The target is a DNA-binding protein from Sulfuracidifex.

Target sequence: MDKIILDTAGFLAGIENAFPRVYTTAEVISEVKDSSSLMNLNMAISSGKVIVFKPKESSVKEALSYASKVKDYSLSKTDISILALALELKPCVVFTDDFSLQNVLKIAEIDYRSVKVNRKINEIREFYYKCESCGKTYSKYIEKCNICGSRVIKTRRNNH

Starting nanobody, numbered sequentially along the chain: QVQLVESGGGSVQAGGSLRLSCAASGSTISDYSTGWFRQAPGKEREGVAALGILGIGTYYANSVKGRFTVSLDNAKNTVYLQMNSLKPEDTALYYCAAVGVLGANMLSVSLYDYWGQGTQVTVSA

This is the structural model for those sequences.
């Protein structure tokens, strides 16, 4: 499983709750000012769910090299630290909504995901529910078929 | 590269107190987790206490819990180990160590990358 790296927005959105372990930088931790978010973050660090890194200076230099390629001077020190950590922890996925960071991650061939999209659980329907006896289909799970009372099972769509 | 220099060791009678200092140079020490380790003659080095990155979290071996306290002085770029109610069993060479990670197992010797030279603590009965 790829390592999950969160920026500040990811922690404010609670993305760490979807994973058994996430990684971040000391710079991200320094940005969390809200008392309840900081309390939750400290608890997650104590339990080992959140691992905090200080990126190596060599990784920071490599990250700055990628940033110069995009000619985007809006990348913050925190963004650079996230990119540096991602370079150290490959294979990984970075959660961020910062377009400048996403662009540099793409150039560095590092996977990323949007925080906004992943906060909203959006089910893509690749399956349906089917009564195992009479074949009646349903878009949502039900315990018993409305026709015959038999078990309804999850079935994968065949057109893929 | 962070460099670490311990000081404050010495001899004390049982029940006394000492404060060890770990002065850092070459980097800001609060960017690292800092651990205190000790090694008595003929024994393996063992974790005593640790302080996480930015001072987040404190960790103590059961044998020192309630007696030892770690702290950070950012202005002096220095981490301290306050040792109270000292026992002869606390006699050892004490090391400061640092690593750029905060997570589980903060008292593990193998986690740490940077080490000081050590300072001797001797507790007489």
């Amino acid at each position: 499983m790829d390592k999950i790296i969160l920026d500040t927005a990811g922690f404010l959105a609670g993305i760490e709750n979807a994973f058994p372990r996430v990684y971040t930088t000391a710079e991200v931790i320094s940005e969390v000012k809200d008392s309840s978010s900081l309390m939750n973050l400290n608890m997650a660090i104590s339990s080992g769910k959140v691992i905090v890194f200080k990126p190596k200076e060599s990784s920071v230099k490599e990250a700055l090299s990628y940033a110069s390629k995009v000619k985007d001077y809006s990348l913050s020190k925190t963004d650079i630290s996230i990119l540096a950590l991602a370079l150290e922890l490959k294979p990984c996925v970075v959660f961020t909504d910062d377009f400048s960071l996403q662009n540099v991650l793409k150039i560095a061939e590092i996977d990323y995901r949007s925080v906004k999209v992943n906060r909203k659980i959006n089910e893509i329907r690749e399956f349906y529910y089917k009564c195992e006896s009479c074949g009646k289909t349903y878009s949502k799970y039900i315990e018993k078929c409305n026709i015959c009372g038999s078990r309804v099972i999850k079935t994968r769509r065949n057109n893929h | 590269q962070v460099q670490l220099v311990e000081s404050g060791g010495g001899s004390v009678q049982a029940g006394g107190s000492l404060r060890l200092s770990c002065a850092a140079s070459g980097s800001t020490i609060s960017d690292y987790s800092t651990g205190w380790f000790r090694q008595a003659p003929g024994k393996e080095r063992e974790g005593v206490a640790a302080l996480g990155i930015l001072g987040i979290g404190t960790y103590y071996a059961n044998s020192v819990k309630g007696r030892f306290t770690v702290s950070l002085d950012n202005a002096k770029n220095t981490v301290y180990l306050q040792m109270n109610s000292l026992k002869p069993e606390d006699t050892a060479l004490y090391y400061c160590a640092a690593v750029g990670v905060l997570g589980a197992n903060m008292l593990s010797v193998s986690l740490y990358d940077y080490w000081g030279q050590g300072t001797q603590v001797t507790v007489s009965a």

All structures and binding effects described here are computed, not measured in a laboratory.

## Variant 1: L102A

Per the model, L102A moves binding neither up nor down, and the starting design is retained. The binder's Leu102, in CDR3, lies against target Ile45 and Val52 and forms a backbone hydrogen bond with Val52. Alanine loses the packing but keeps the bond, while binder Ile56 gains contact with target Asn42. The backbone pairing may therefore matter more than side-chain bulk.

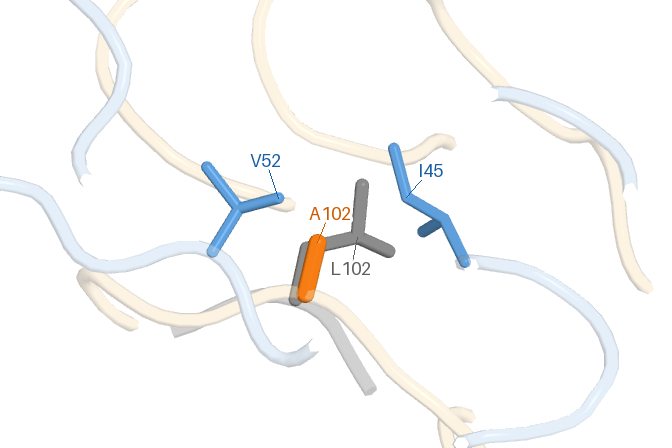
L102A near target Ile45 and Val52, with the old side chain in gray, the new one in orange and target residues in blue. The close-ups each come from a single predicted structure, whose polar contacts are dashed; the text goes by what most predictions agree on, which may be fewer bonds.

## Variant 2: D31L + L102Y

With D31L + L102Y, predicted binding deteriorates sharply relative to the starting design. Binder Asp31, in CDR1, normally forms a salt bridge with target Lys54, which leucine cannot do. Tyrosine also brings a bulky ring to position 102. The model cannot place this variant reliably, so its contacts are unknown and either mutation could be responsible.

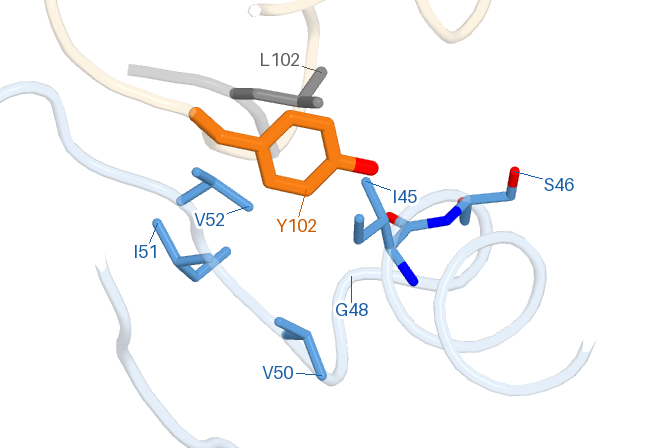
L102Y, overlaid on the earlier design's pose, near target Ile45, Ile51 and Val52.

## Variant 3: G100N

Where G100N is made, predicted affinity climbs substantially, and this becomes the best design so far. Gly100, in the binder's CDR3, holds target Lys54 through a backbone-to-backbone hydrogen bond. Asparagine keeps that bond and adds one from its side chain to the Lys54 backbone, plausibly securing CDR3 against this target loop. Binder Leu54 also gains contact with target Ala26.

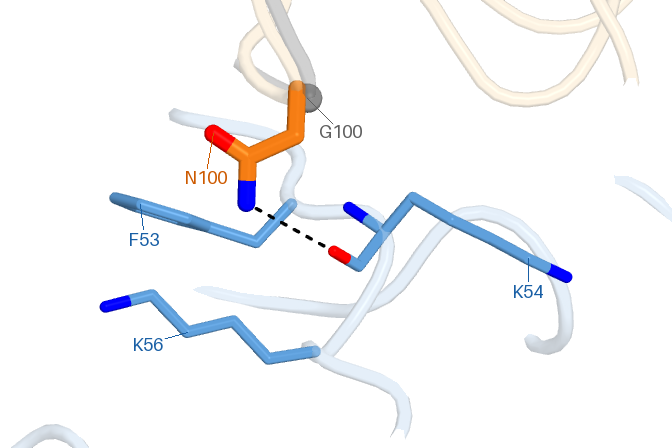
G100N beside target Phe53, Lys54 and Lys56.

## Variant 4: D31N + G103I

For D31N + G103I, the prediction is likely worse binding than the best design so far. Binder Asn31 still touches target Lys54 but, being neutral, gives up the salt bridge. In CDR3, Gly103 only grazes target Ile45, Val50 and Ile51, whereas isoleucine settles against Ile51. The lost charge may outweigh this hydrophobic contact, although the mutations are not separated.

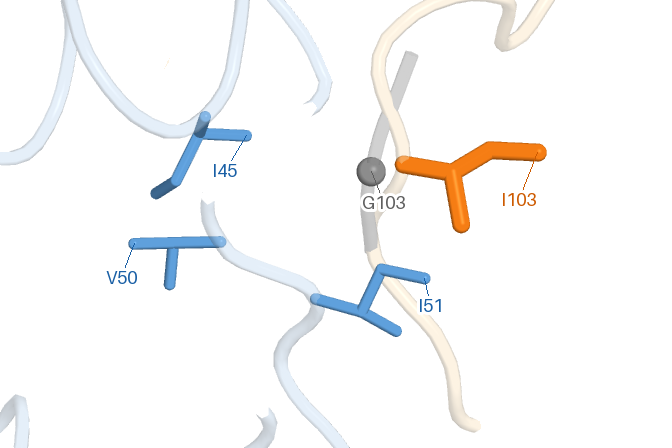
G103I near target Ile45, Val50 and Ile51.

## Variant 5: D31N + L54Y + Y59I

Predicted binding after D31N + L54Y + Y59I is greatly reduced. The binder again lacks the charge that pairs with target Lys54. In CDR2, a larger tyrosine replaces Leu54, which rests on target Ala26, and isoleucine replaces Tyr59, which brushes target Ile45 and Ser46. No dependable binding geometry emerges, so contacts cannot apportion the loss.

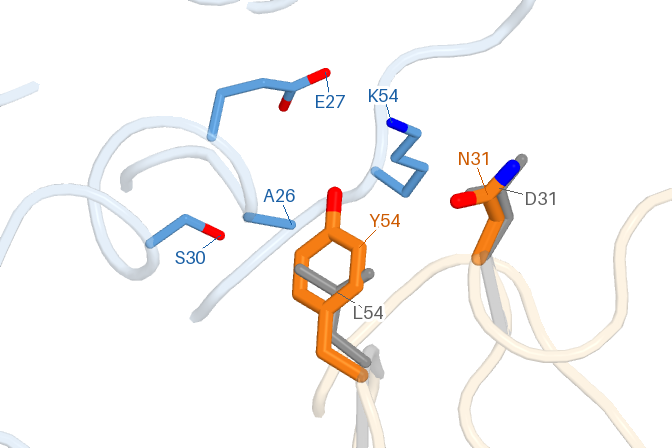
L54Y and D31N, overlaid on the earlier design's pose, near target Ala26, Glu27, Ser30 and Lys54.

## Variant 6: D31A + L102I

In the model, D31A + L102I moves binding steeply downward. Alanine cannot reproduce binder Asp31's salt bridge to target Lys54. Isoleucine keeps position 102 hydrophobic but changes its shape where leucine meets target Ile45 and pairs with the Val52 backbone. The variant's placement is too uncertain to interpret, though loss of the aspartate is a recurring suspect.

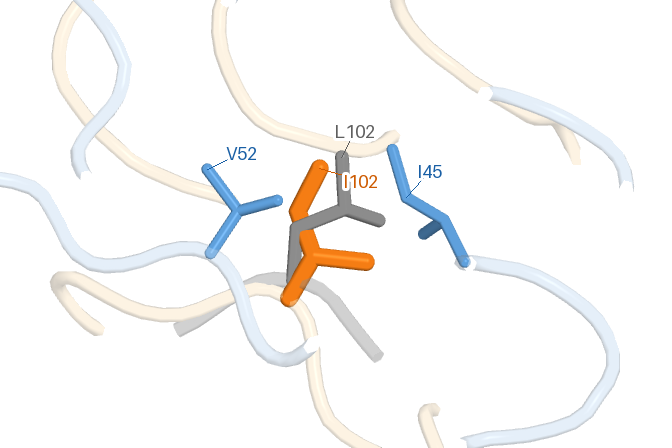
L102I beside target Ile45 and Val52.

## Variant 7: N100G + A104G + N105G

With N100G + A104G + N105G, computed binding falls far below that of the best design so far. Binder Gly100 retains the backbone pairing with target Lys54 but lacks asparagine's side-chain bond. Position 104 loses its faint contacts with target Ile45 through Gly48, and position 105 has no stable contact before or after. Reversing the favorable G100N probably explains much of the decline, and the glycines may also loosen CDR3.

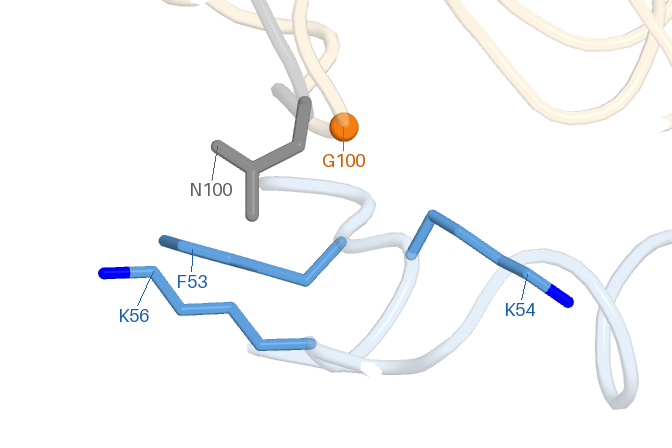
N100G beside target Phe53, Lys54 and Lys56.

## Variant 8: D31Q

When D31Q is introduced, predicted affinity drops sharply. Binder Gln31 still lies against target Lys54, but its neutral amide cannot form the salt bridge. Because this mutation stands alone, it offers direct evidence that the aspartate matters, most likely through its negative charge.

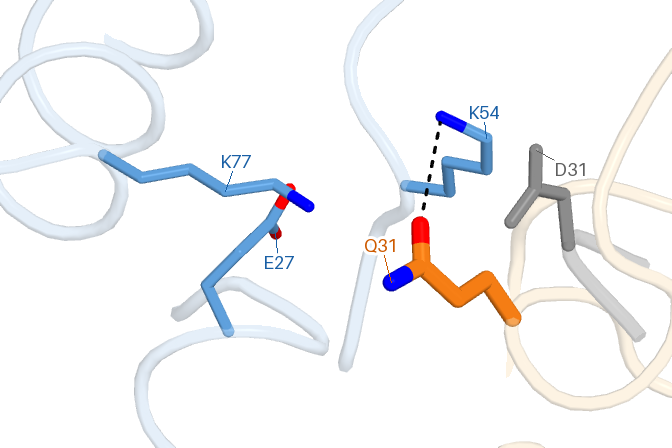
D31Q with target Glu27, Lys54 and Lys77.

## Variant 9: D31S + Y59N

The forecast for D31S + Y59N is much worse binding. Binder Ser31 stays in contact with target Lys54 without a salt bridge, and Asn59 gives up tyrosine's marginal contacts with target Ile45 and Ser46. The result is consistent with a need for charge at position 31, although Y59N may contribute.

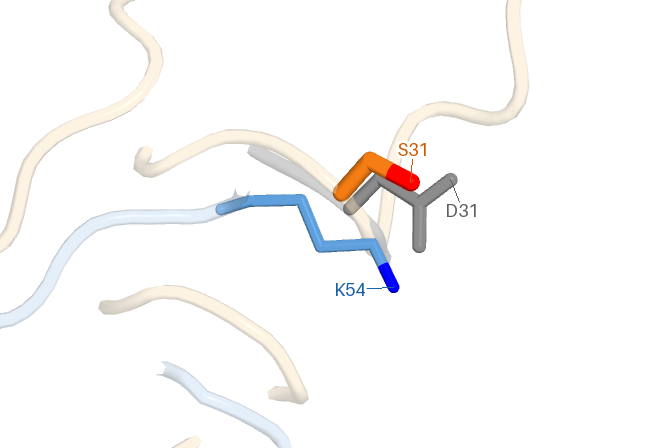
D31S beside target Lys54.

## Variant 10: A104P

Modelled binding after A104P is improved, and the mutation joins G100N in the best design so far. Binder Ala104 only skims target residues Ile45 through Gly48, where a helix gives way to a loop. Proline fits against Gly48 and the strand residue Ile51. Its ring may help by filling this surface and by restraining CDR3.

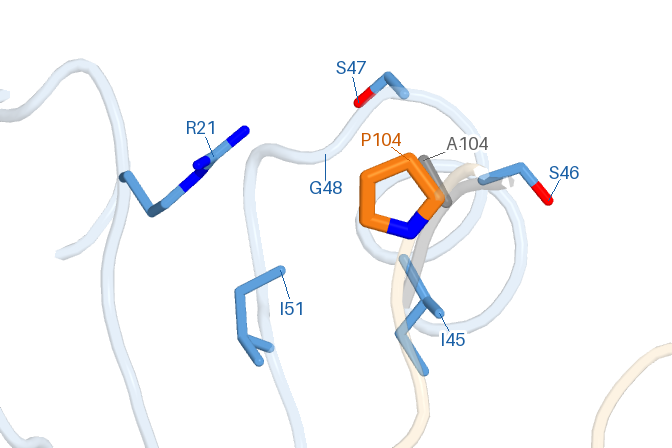
A104P near target Ile45, Ser46, Ser47, Gly48 and Ile51.

## Variant 11: N100A

According to the model, N100A sends binding strongly downward. Binder Ala100 keeps the backbone pairing with target Lys54 but loses asparagine's side-chain hydrogen bond and its packing against that residue. Binder Pro104 also loses contact with target Ile51. Alanine evidently cannot stand in for asparagine, which suggests that the benefit comes from the amide rather than from simply replacing a flexible glycine.

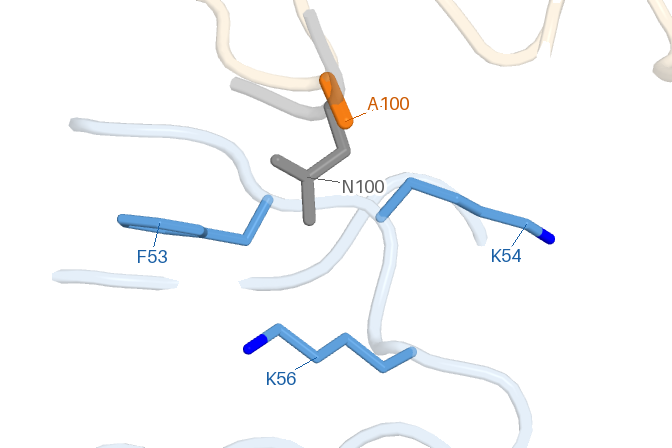
N100A beside target Phe53, Lys54 and Lys56.

## Variant 12: G57V

With G57V, predicted binding persists essentially unchanged, and the mutation is not adopted. Gly57, in the binder's CDR2, is in marginal contact with target Asn42. Valine extends toward Ile45 and Ser46 on the same helix but touches them only lightly, while binder Leu54 gains contact with target Ile29. The added bulk appears tolerated without being firmly seated.

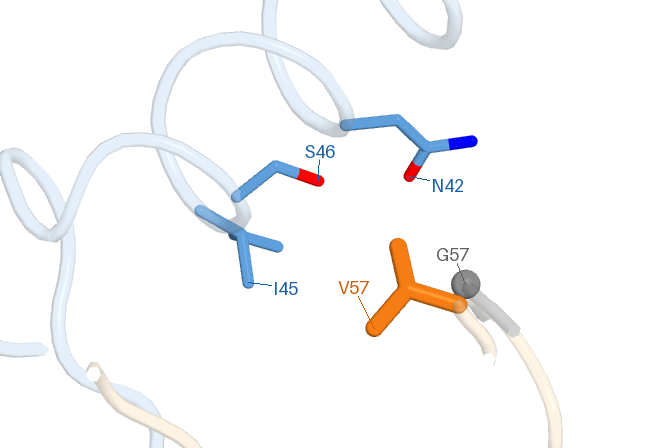
G57V near target Asn42, Ile45 and Ser46.

## Variant 13: L54M + N100Q + V101L

Where L54M + N100Q + V101L is made, computed affinity falls steeply. Binder Met54 keeps leucine's contact with target Ser30 and also reaches Ala26, and Leu101 rests on target Phe53 as valine does. Binder Gln100 retains only the backbone pairing with target Lys54. Glutamine's extra methylene may put its amide out of position for the side-chain bond, making N100Q the likeliest cause, though it is not tested alone.

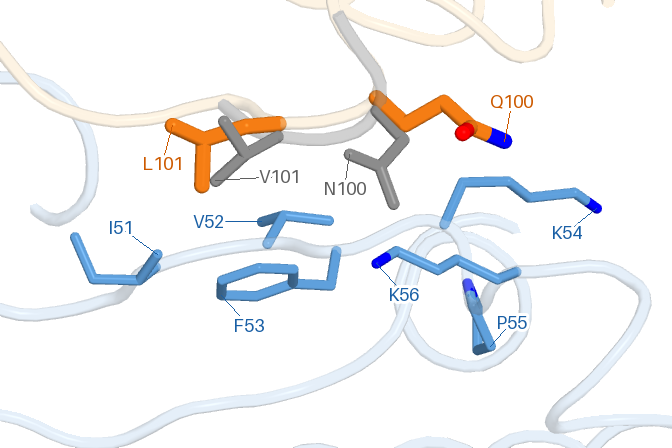
N100Q and V101L along target residues Ile51 through Lys56.

## Variant 14: I56L

For I56L, the model indicates likely no change in binding, so the best design so far stands. Ile56, in the binder's CDR2, makes glancing contacts with target Ile29, Asn42 and Ile45. Leucine sits more firmly against Ile29, a reasonable hydrophobic match, but this brings no evident advantage here.

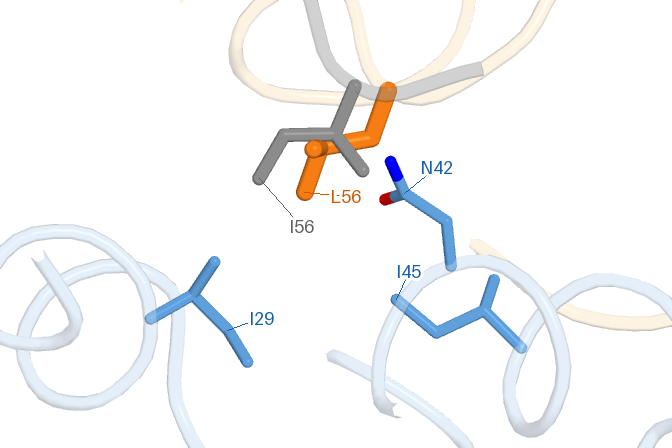
I56L near target Ile29, Asn42 and Ile45.

## Variant 15: G57V + L102V

Predicted binding after G57V + L102V is improved, and both mutations are carried forward. Binder Val57 now packs against target Ile45, which glycine does not reach. Val102 preserves leucine's contact with Ile45 and its backbone bond to target Val52, and also packs against Val52. Binder Leu54 gains contact with target Ile29, while Pro104 loses contact with target Gly48.

G57V alone is neutral on the same background, so the gain appears to require L102V, by itself or in combination. The shorter, strand-favoring valine may suit the pairing with Val52 while leaving room for Val57 beside Ile45.

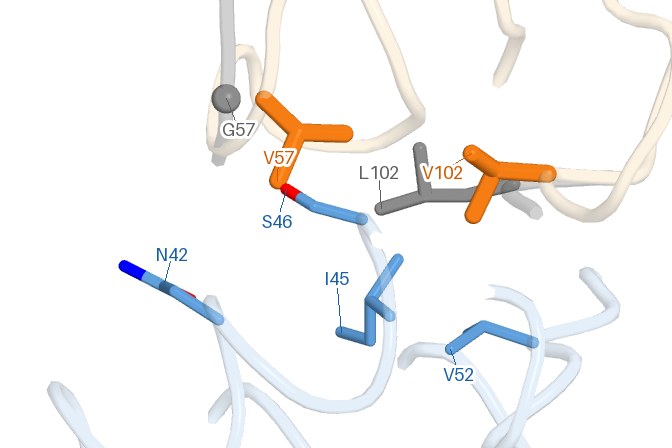
L102V and G57V around target Asn42, Ile45, Ser46 and Val52.

## Variant 16: V57T + N100G

Per the model, V57T + N100G moves binding far downward. Binder Thr57, similar in shape to valine, maintains contact with target Ile45. Gly100 again lacks the side-chain bond to the backbone of target Lys54, and binder Asp31 loses its salt bridge to that lysine as well. Asn100 may thus help hold the geometry that Asp31 needs, although a cost from threonine's polarity cannot be excluded.

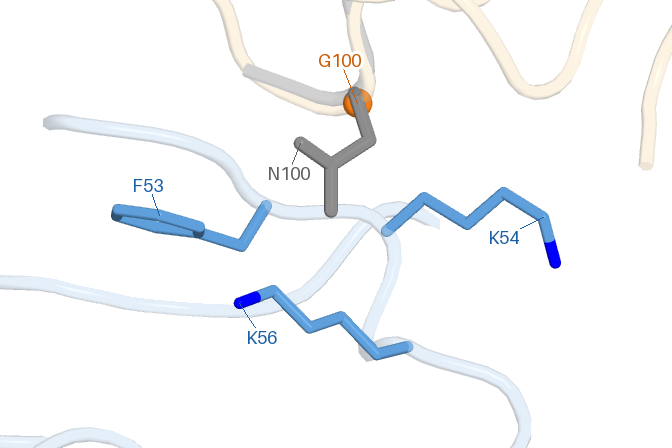
N100G beside target Phe53, Lys54 and Lys56.

## Variant 17: I56L + V101F + P104G

With I56L + V101F + P104G, computed binding improves on the best design so far, and all three mutations are kept. Binder Leu56 replaces isoleucine's light contacts with packing against target Ile29, which binder Leu54 relinquishes, and its backbone hydrogen-bonds to target Asn42. Phe101 spans target Ile51 and Phe53, whereas valine reaches only Phe53. Gly104 gives up proline's contact with Ile51 and forms a backbone hydrogen bond with target Ile45.

Phenylalanine plausibly takes over Ile51 while glycine lets the loop approach the helix. No single mutation can be credited, and I56L alone is neutral on an earlier background.

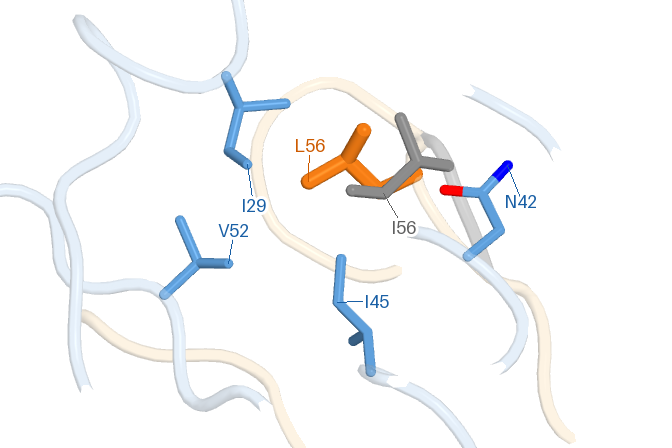
I56L near target Ile29, Asn42, Ile45 and Val52.

## Final design

Variant 17 is the best design overall, with a confidently modelled interface and predicted binding far better than at the start. Relative to the starting nanobody, it carries I56L + G57V + G100N + V101F + L102V + A104G.

Final sequence: QVQLVESGGGSVQAGGSLRLSCAASGSTISDYSTGWFRQAPGKEREGVAALGILGLVTYYANSVKGRFTVSLDNAKNTVYLQMNSLKPEDTALYYCAAVNFVGGNMLSVSLYDYWGQGTQVTVSA

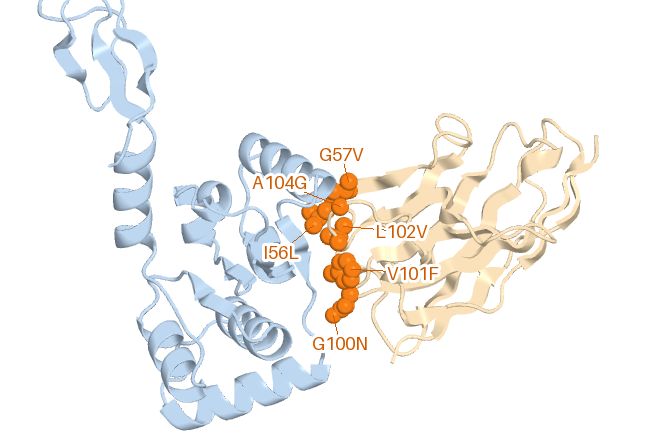
The final complex, with the target in pale blue, the binder in pale orange and side chains that differ from the start as orange spheres.

## What the target favors

The predictions favor a binder that engages target Lys54 through both its charge and its backbone. Binder Asp31 supplies the salt bridge, and Asn100 supplies backbone and side-chain hydrogen bonds. Every variant that replaces either residue is predicted to bind worse, including those with similar side chains such as glutamine. Neutral residues at position 31, and glycine, alanine or glutamine at position 100, are best avoided.

Along the target strand from Ile51 to Phe53, the predictions favor backbone pairing supported by hydrophobic side chains. Binder position 102 bonds to Val52 and does well with a compact valine alongside Val57, while Phe101 covers Ile51 and Phe53. Tyrosine and isoleucine at 102 appear only together with loss of Asp31, so their own effects are unresolved. Position 104 depends on context, with proline packing against Ile51 or, in the presence of Leu56 and Phe101, glycine bonding to Ile45.

On the target's helices, the favored design presents medium-sized aliphatic side chains from CDR2, with Leu54 against Ala26, Leu56 against Ile29, and Val57 against Asn42 and Ile45. Changes at positions 56 and 57 are neutral alone and appear in improved designs only alongside CDR3 changes. In these predictions, added hydrophobic contact pays off only when the polar interactions with target Lys54 remain intact.